# Fitting a helical minibinder to a partly charged, partly nonpolar surface

The site on this Group II intron maturase-specific domain-containing protein from Bacilli poses a mixed chemical problem. Its largely helical surface sets leucine and isoleucine among lysine, glutamate and glutamine, so a binder has to cover nonpolar side chains while leaving their polar neighbours either a partner or access to water.

Target sequence: MWGNLCYIPWIQFTKPHGKVGCRPSKSAKQRFKDKLRKLTSRKQPGTFEEIIKKINQVTTGWVNYYGISRMKRFITDTQGWLNRRLRQLIWKRWKKPKTKYRMLRKYGINHDEAMKLANSRKGYWRISKSEILHQAITIGKLIKWGLKNISQLYELRYLKD

Starting minibinder, 63 residues: DDDDDKERKERIRKRLERMKKRLLKIIEEMIEELSKNGDEHAYEIVNELLAIARRINRIINML

Predicted complex (target, then binder):
Amino acid sequence: MWGNLCYIPWIQFTKPHGKVGCRPSKSAKQRFKDKLRKLTSRKQPGTFEEIIKKINQVTTGWVNYYGISRMKRFITDTQGWLNRRLRQLIWKRWKKPKTKYRMLRKYGINHDEAMKLANSRKGYWRISKSEILHQAITIGKLIKWGLKNISQLYELRYLKD
Amino acid sequence: DDDDDKERKERIRKRLERMKKRLLKIIEEMIEELSKNGDEHAYEIVNELLAIARRINRIINML
């Protein structure tokens, strides 16, 4: 059993299953998500590329600062959440059902599913959970468009130590 | 004899540490390059490289 390995005041000690671990405090995690929430607001100005660049700066910096912490689940959950936020933003920026249909078709969604989703009147967050939108805007496409994956950054940082 | 085994294991461990270090540098460069130039398959490629790095690390810890 490891002793107190982390003296950083914002890192909270935990003892899961008889182990002593270090992880970011609840407030540190909340501030991180709040920054990302602001950057992915549907009202956020700037191009998608500019928004991704800012997100990468925030995520890279945060992971490098907390990289020795035991936080794999938080990182995984946050990446999934961020992906849904970005899908929501992209969906809003397509605006018209005609554009939404065209982009869904471009990304490999069949006619019936693309027509149904593009004409849906559901709210943006509900649409962002759509399996069809997830199939259209894959993790691979987000990476292609410049997003650095937080889970990959975390694992890289963790293995380097 | 135990001392010879320790020396042999240490040589193997050092070689594996160098391999891991080089691989992690490649992964870091690939993440940076792909965030600039985009490749739809980059996510999977980086995940495979990280898996290799994890395996090397586990072998090092067995020595």

All structures and changes in binding described here come from computation, and none from measurement. Each step applies its edits to the working design, the best one so far.

## Around target Gln152 and Leu156

Step 1, p.Lys21Arg + p.Tyr43Asn, is predicted to strengthen binding, and both edits enter the working design. In binder helix 2, Tyr43 lies against target Ile139, Ile143, Asn149 and Gln152. The smaller Asn43 keeps the Ile143 contact and the hydrogen bond from its own backbone to Gln152, and adds side-chain hydrogen bonds to Asn149 and Gln152. Elsewhere, binder Lys20 gains a hydrogen bond to the backbone of target Leu159, while binder Arg54 loses touch with that leucine. Position 21 has no lasting contact with either side chain, so pairing amide with amide is a plausible explanation, though the edits are not separated.

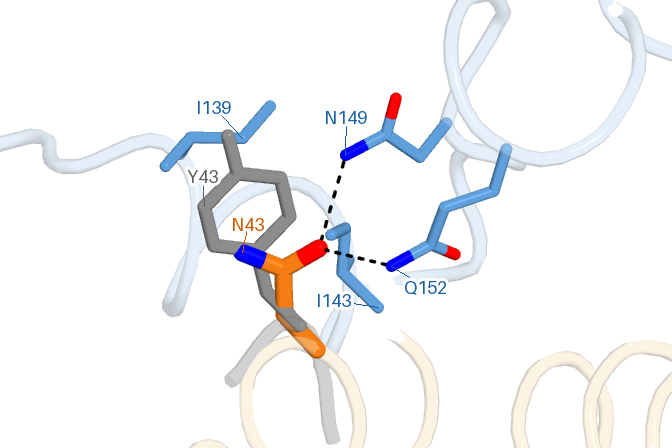
The p.Tyr43Asn edit, with the old side chain in gray, the new one in orange, and target Ile139, Ile143, Asn149 and Gln152 in blue. Only one of the repeated predictions is pictured each time, with dashes for its possible hydrogen bonds; the text goes by what most predictions agree on, which may be fewer bonds.

Step 2, p.Leu24Phe + p.Asn47Glu, scores below the working design. In binder helix 1, Phe24 covers target Leu156, Leu159 and Lys160, as leucine does. Glu47 keeps the hydrogen bond to target Gln152 but brings a negative charge close to target Glu155. That repulsion may outweigh some new packing elsewhere, and binder Lys20 and Asn57 also lose their hold on target Leu159.

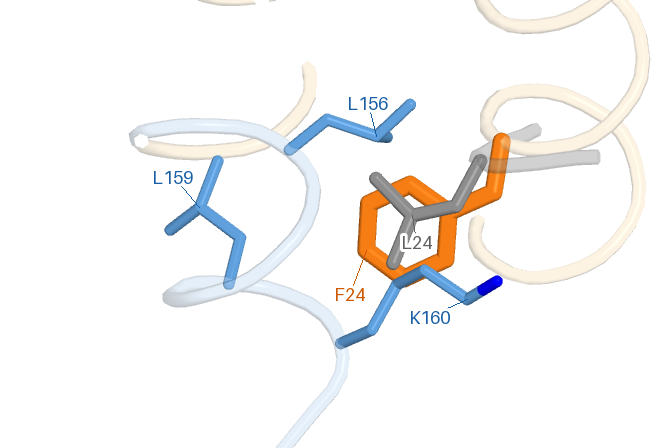
The p.Leu24Phe edit beside target Leu156, Leu159 and Lys160.

In step 3, p.Glu28Gln + p.Leu50Ala is expected to hurt badly. Binder Glu28 rests on target Leu156 and forms a salt bridge with Lys160, while binder Leu50 lies across target Gln152 and Glu155. The variant cannot be placed reliably on the target, so lost charge and lost bulk are only inferred causes.

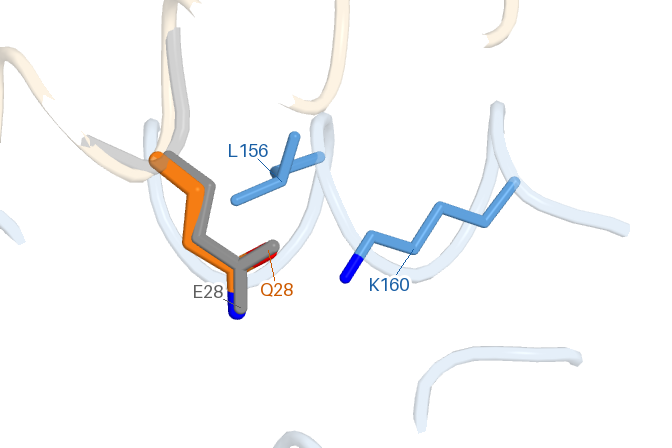
The p.Glu28Gln edit overlaid on the earlier pose, with target Leu156 and Lys160.

## Helix 1 and the target's lysines

Step 4 makes p.Lys20Leu + p.Glu32Gln and scores far below the working design. Leucine cannot supply the side-chain hydrogen bond from binder Lys20 to the target Leu159 backbone, and glutamine lacks the charge that pairs binder Glu32 with target Lys148. Either loss could matter, and no dependable model of the complex emerges.

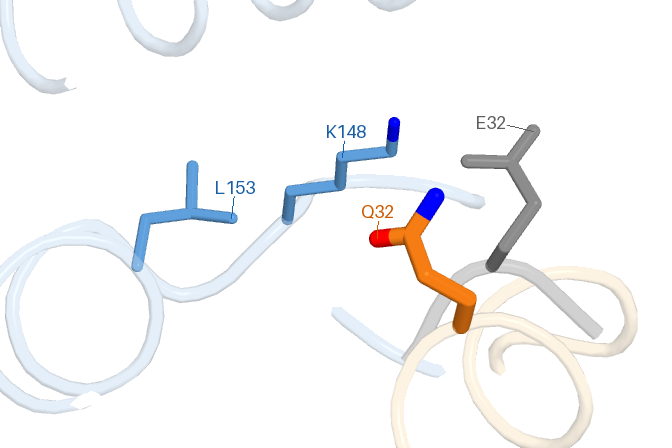
The p.Glu32Gln edit superimposed on the earlier pose, near target Lys148 and Leu153.

With p.Leu24Trp + p.Glu32Leu, step 5 is predicted to weaken binding sharply, and the binder's placement is uncertain. The salt bridge to target Lys148 is again removed, and tryptophan may be too large for the place binder Leu24 occupies against target Leu156, Leu159 and Lys160. Both replacements of Glu32 fare poorly, which suggests that its charge matters, although neither comes alone.

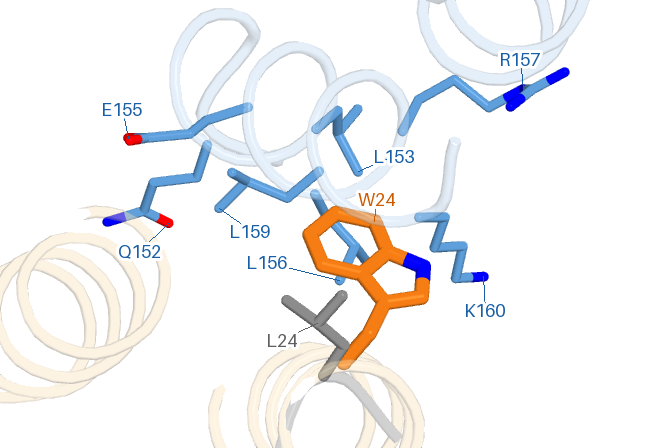
The p.Leu24Trp edit set on the earlier pose, among target residues including Leu156, Leu159 and Lys160.

## The binder's loop and the start of helix 2

Step 6, p.Lys20Ile + p.Gly38Ala, is expected to hurt greatly and gives no trustworthy bound arrangement. Position 20 again loses its hydrogen-bond donor. Binder Gly38 only grazes target Ile143 and Lys144, but glycine permits backbone angles that alanine disfavors, so the loop itself may be strained.

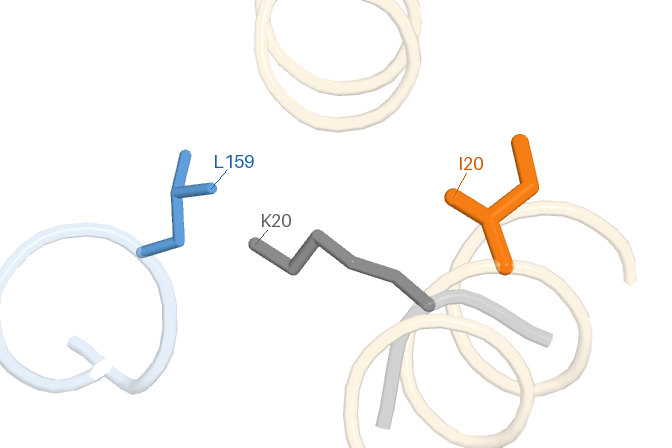
The p.Lys20Ile edit overlaid on the earlier pose, next to target Leu159.

Step 7, p.Asp1His + p.Asp39Ser + p.Glu40Leu, is expected to help, and all three edits are carried forward. Binder Glu40 forms a salt bridge with target Lys141 and leans on Lys144, whereas Leu40 settles against target Gly140. Position 39 still just brushes target Lys144, and position 1 has no stable contact. A glycine leaves helix surface exposed for a leucine to cover, which may repay the lost salt bridge, though the binder's reduced negative charge could also contribute.

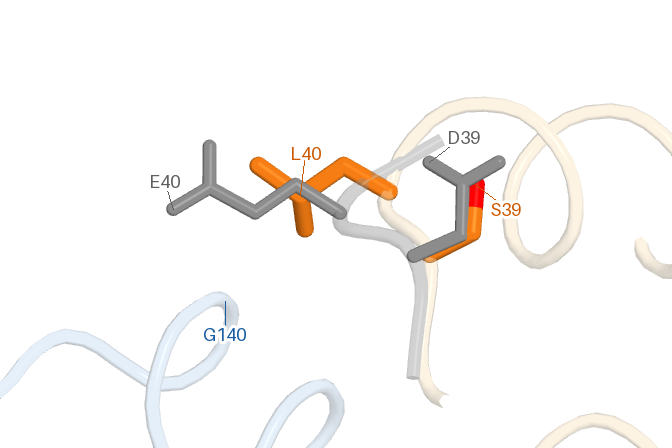
The p.Glu40Leu and p.Asp39Ser edits near target Gly140, with the old binder superimposed on the new pose.

Step 8, p.Ser39Gln + p.Leu40Ala, scores far below the new working design. Neither new residue stays in contact with the target, so the packing on target Gly140 and the light touch on Lys144 both go. Binder Asn43 regains hydrogen bonds to target Asn149 and Gln152, which come and go between models, without rescuing the design. Alanine is probably too short to do the work of Leu40.

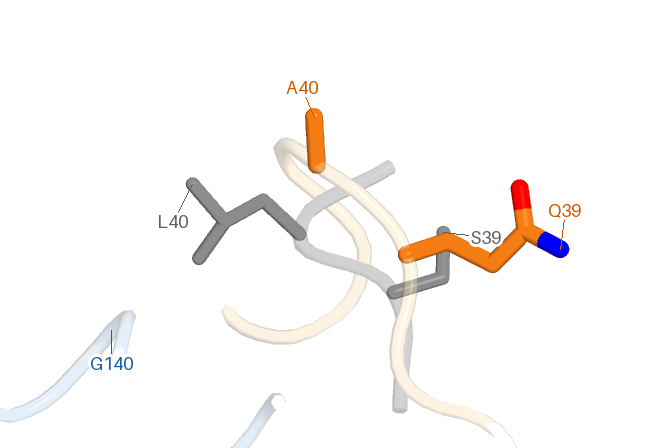
The p.Leu40Ala and p.Ser39Gln edits with target Gly140.

## Both helices along the target's C-terminal helix

For step 9, p.Ile27Met + p.Ala53Gln, the prediction is much weaker binding. Binder Ile27 sits on target Leu156, and binder Ala53 only skims target Leu159. Flexible methionine may fit less snugly and glutamine may crowd the interface, but the variant's position is too uncertain to tell.

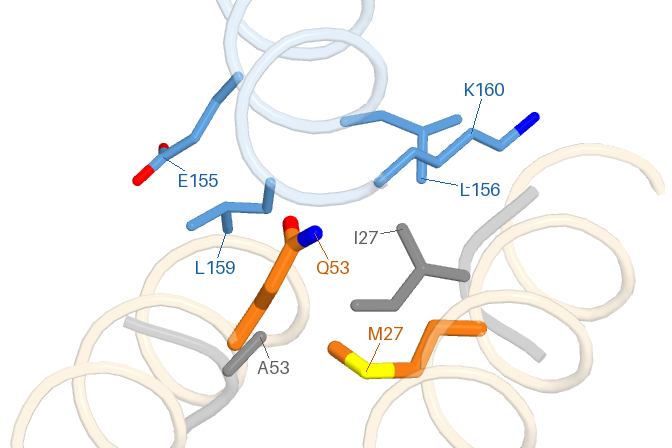
The p.Ala53Gln and p.Ile27Met edits placed on the earlier pose, with target Glu155, Leu156, Leu159 and Lys160.

Step 10 combines p.Glu28Leu + p.Asn43Thr + p.Arg58Glu and is expected to hurt considerably. Leu28 still covers target Leu156 but cannot pair with Lys160. Thr43 continues to touch target Ile143 and hydrogen-bond to Gln152, and position 58 has no regular partner before or after. The missing salt bridge is the clearest suspect, consistent with step 3.

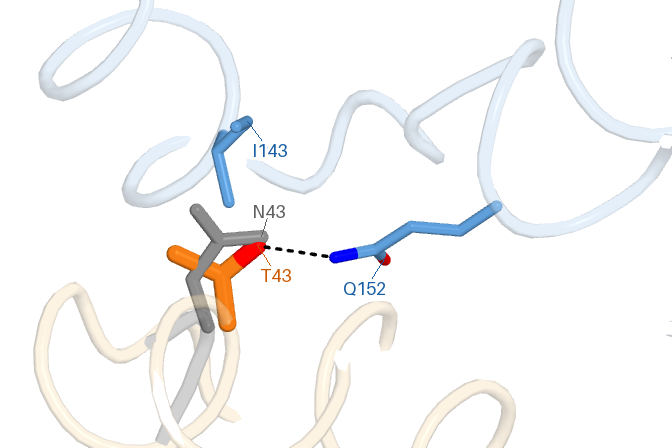
The p.Asn43Thr edit beside target Ile143 and Gln152.

In step 11, p.Ile31Val + p.Leu50Phe scores far below the working design and yields no well-defined complex. Valine shortens the side chain lying against target Lys148 and Gln152, while phenylalanine enlarges the one over target Gln152 and Glu155. Together with step 3, this hints that binder position 50 suits a medium-sized side chain, although the accompanying edits could be responsible.

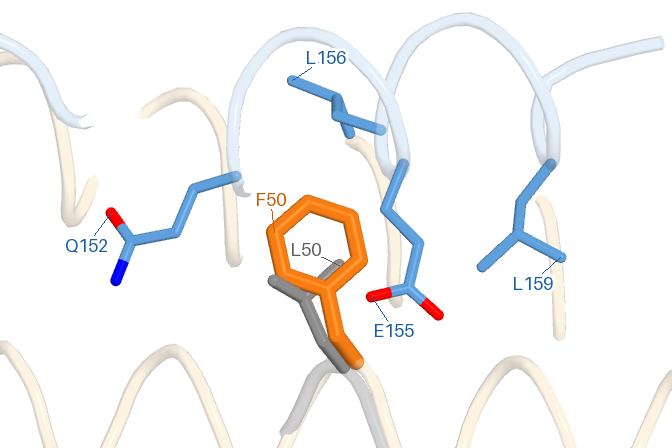
The p.Leu50Phe edit overlaid on the earlier pose, with target Gln152, Glu155, Leu156 and Leu159.

## The rim of the interface

Step 12, p.Lys20Pro + p.Asn61Gln, is predicted to weaken binding severely, leaving the bound geometry unresolved. Binder Asn61 has no persistent contact here, so suspicion falls on proline, which removes the hydrogen bond to target Leu159 and is likely to disrupt helix 1.

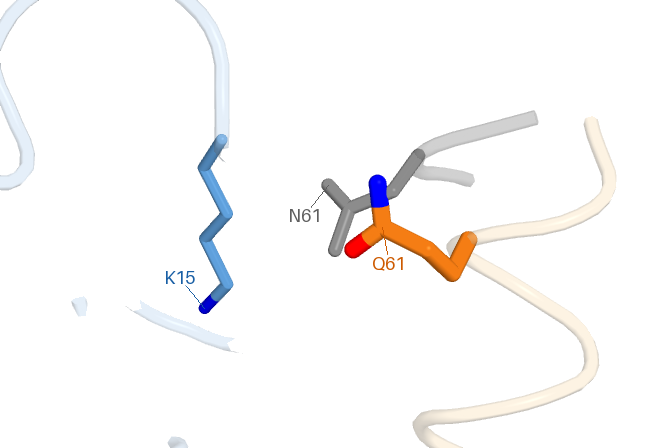
The p.Asn61Gln edit set on the earlier pose, near target Lys15.

Step 13, p.Leu34Ile + p.Arg58Asp, scores above the working design and replaces it. The edited residues' own contacts do not explain this: Ile34 keeps only a glancing contact with target Ile143, giving up one with Gln152, and position 58 remains unengaged. Nearby, however, binder Ser35 gains a hydrogen bond to the backbone of target Gly146, and binder Leu40 now reaches target Ile143. A small adjustment in how the binder sits may be the benefit.

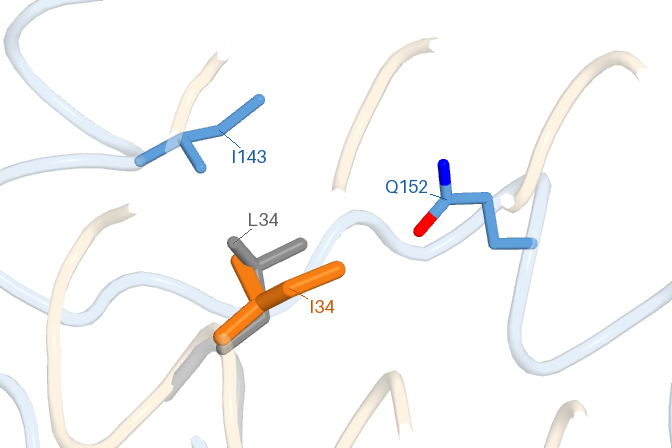
The p.Leu34Ile edit with target Ile143 and Gln152.

Step 14, p.Lys14Glu + p.Asn61Asp, scores about level with the working design and is not kept. Binder position 14 makes no sustained contact either way, and Asp61 gives up only a faint touch on target His17. These peripheral positions appear to tolerate negative charge.

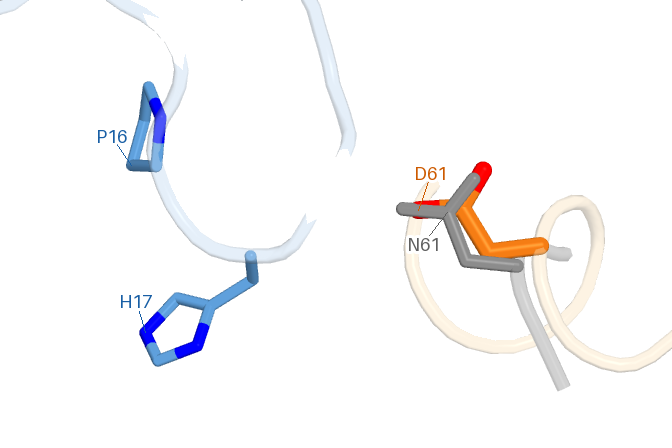
The p.Asn61Asp edit near target Pro16 and His17.

## Polar contacts at target Gln152, Glu155 and Gly146

Step 15 introduces p.Val46Ile + p.Asn47Thr and is expected to hurt a great deal. Locally little changes, since Ile46 still presses on target Gln152 and Thr47 still hydrogen-bonds to it. Although binder Asn43 recovers its backbone bond to that glutamine, Ser35 loses target Gly146 and Leu40 loses target Ile143 and Lys144. The reshaped centre may shift the loop end of the binder away.

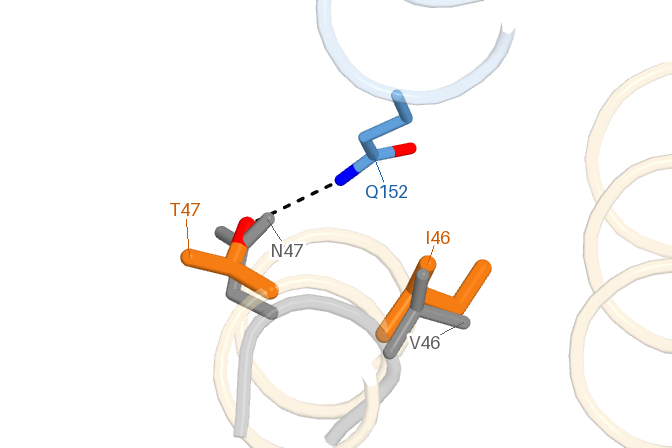
The p.Val46Ile and p.Asn47Thr edits around target Gln152.

In step 16, p.Ala53Gly + p.Arg54Val + p.Asn61Ser is predicted to weaken binding greatly. Binder Arg54 lies along target Glu155 and forms a salt bridge that valine cannot make, while Ala53 and Asn61 touch the target only lightly. Glycine and valine also favor helices less than the residues they replace. Without a reliable placement, both explanations remain open.

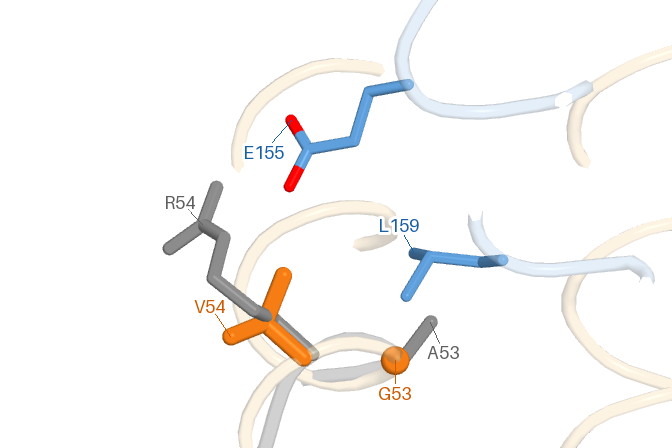
The p.Arg54Val and p.Ala53Gly edits superimposed on the earlier pose, with target Glu155 and Leu159.

Step 17, p.Lys20Leu + p.Ser35Thr + p.Asn61Glu, scores far below the working design, with no settled orientation on the target. Leu20 cannot hydrogen-bond to target Leu159, and threonine adds a methyl group where binder Ser35 fits against target Gly146 and Lys148. Either seems a likelier cause than position 61, which accepts an acid in step 14.

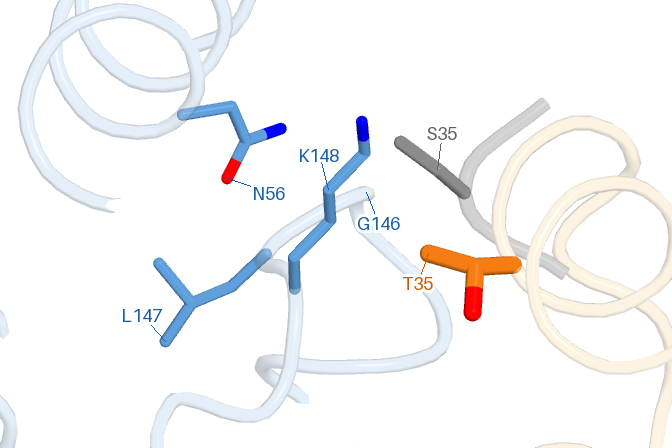
The p.Ser35Thr edit overlaid on the earlier pose, with target Asn56, Gly146, Leu147 and Lys148.

## The whole interface

The best design is the one from step 13. It scores far above the start, has a confidently predicted interface, and carries p.Asp1His + p.Lys21Arg + p.Leu34Ile + p.Asp39Ser + p.Glu40Leu + p.Tyr43Asn + p.Arg58Asp.

Final sequence: HDDDDKERKERIRKRLERMKRRLLKIIEEMIEEISKNGSLHANEIVNELLAIARRINDIINML

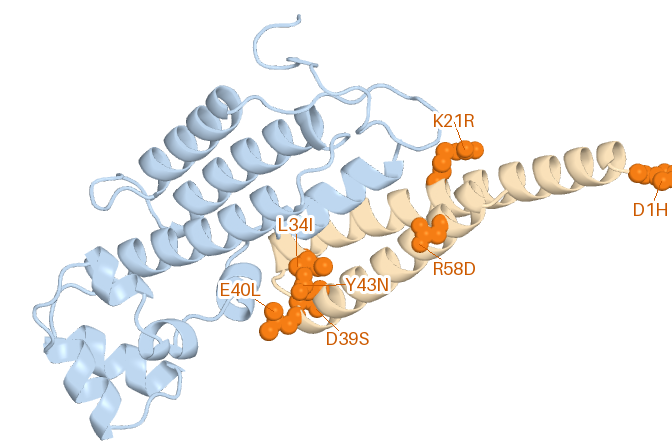
The final complex, with the target in pale blue, the binder in pale orange, and side chains that differ from the start as orange spheres.

Because edits always arrive together, preferences at single positions are inferences. The predictions favor a centre of medium-sized aliphatic side chains: binder Leu24 and Ile27 on target Leu156, and binder Ile31, Val46 and Leu50 around target Gln152, whose amide finds partners in binder Asn43 and Asn47. Near the loop, they favor binder Leu40 over target Gly140 and Ile143.

Around that centre, the predictions favor complementary charges, with binder Glu28, Glu32 and Arg54 facing target Lys160, Lys148 and Glu155, respectively. They also favor hydrogen-bond donors to the target backbone at binder Lys20 and Ser35. They disfavor removing these polar partners, placing an acid at position 47, putting aromatic rings at 24 or 50, trimming 40 or 50 to alanine, reshaping 46 and 47 together, and introducing proline or glycine into the helices.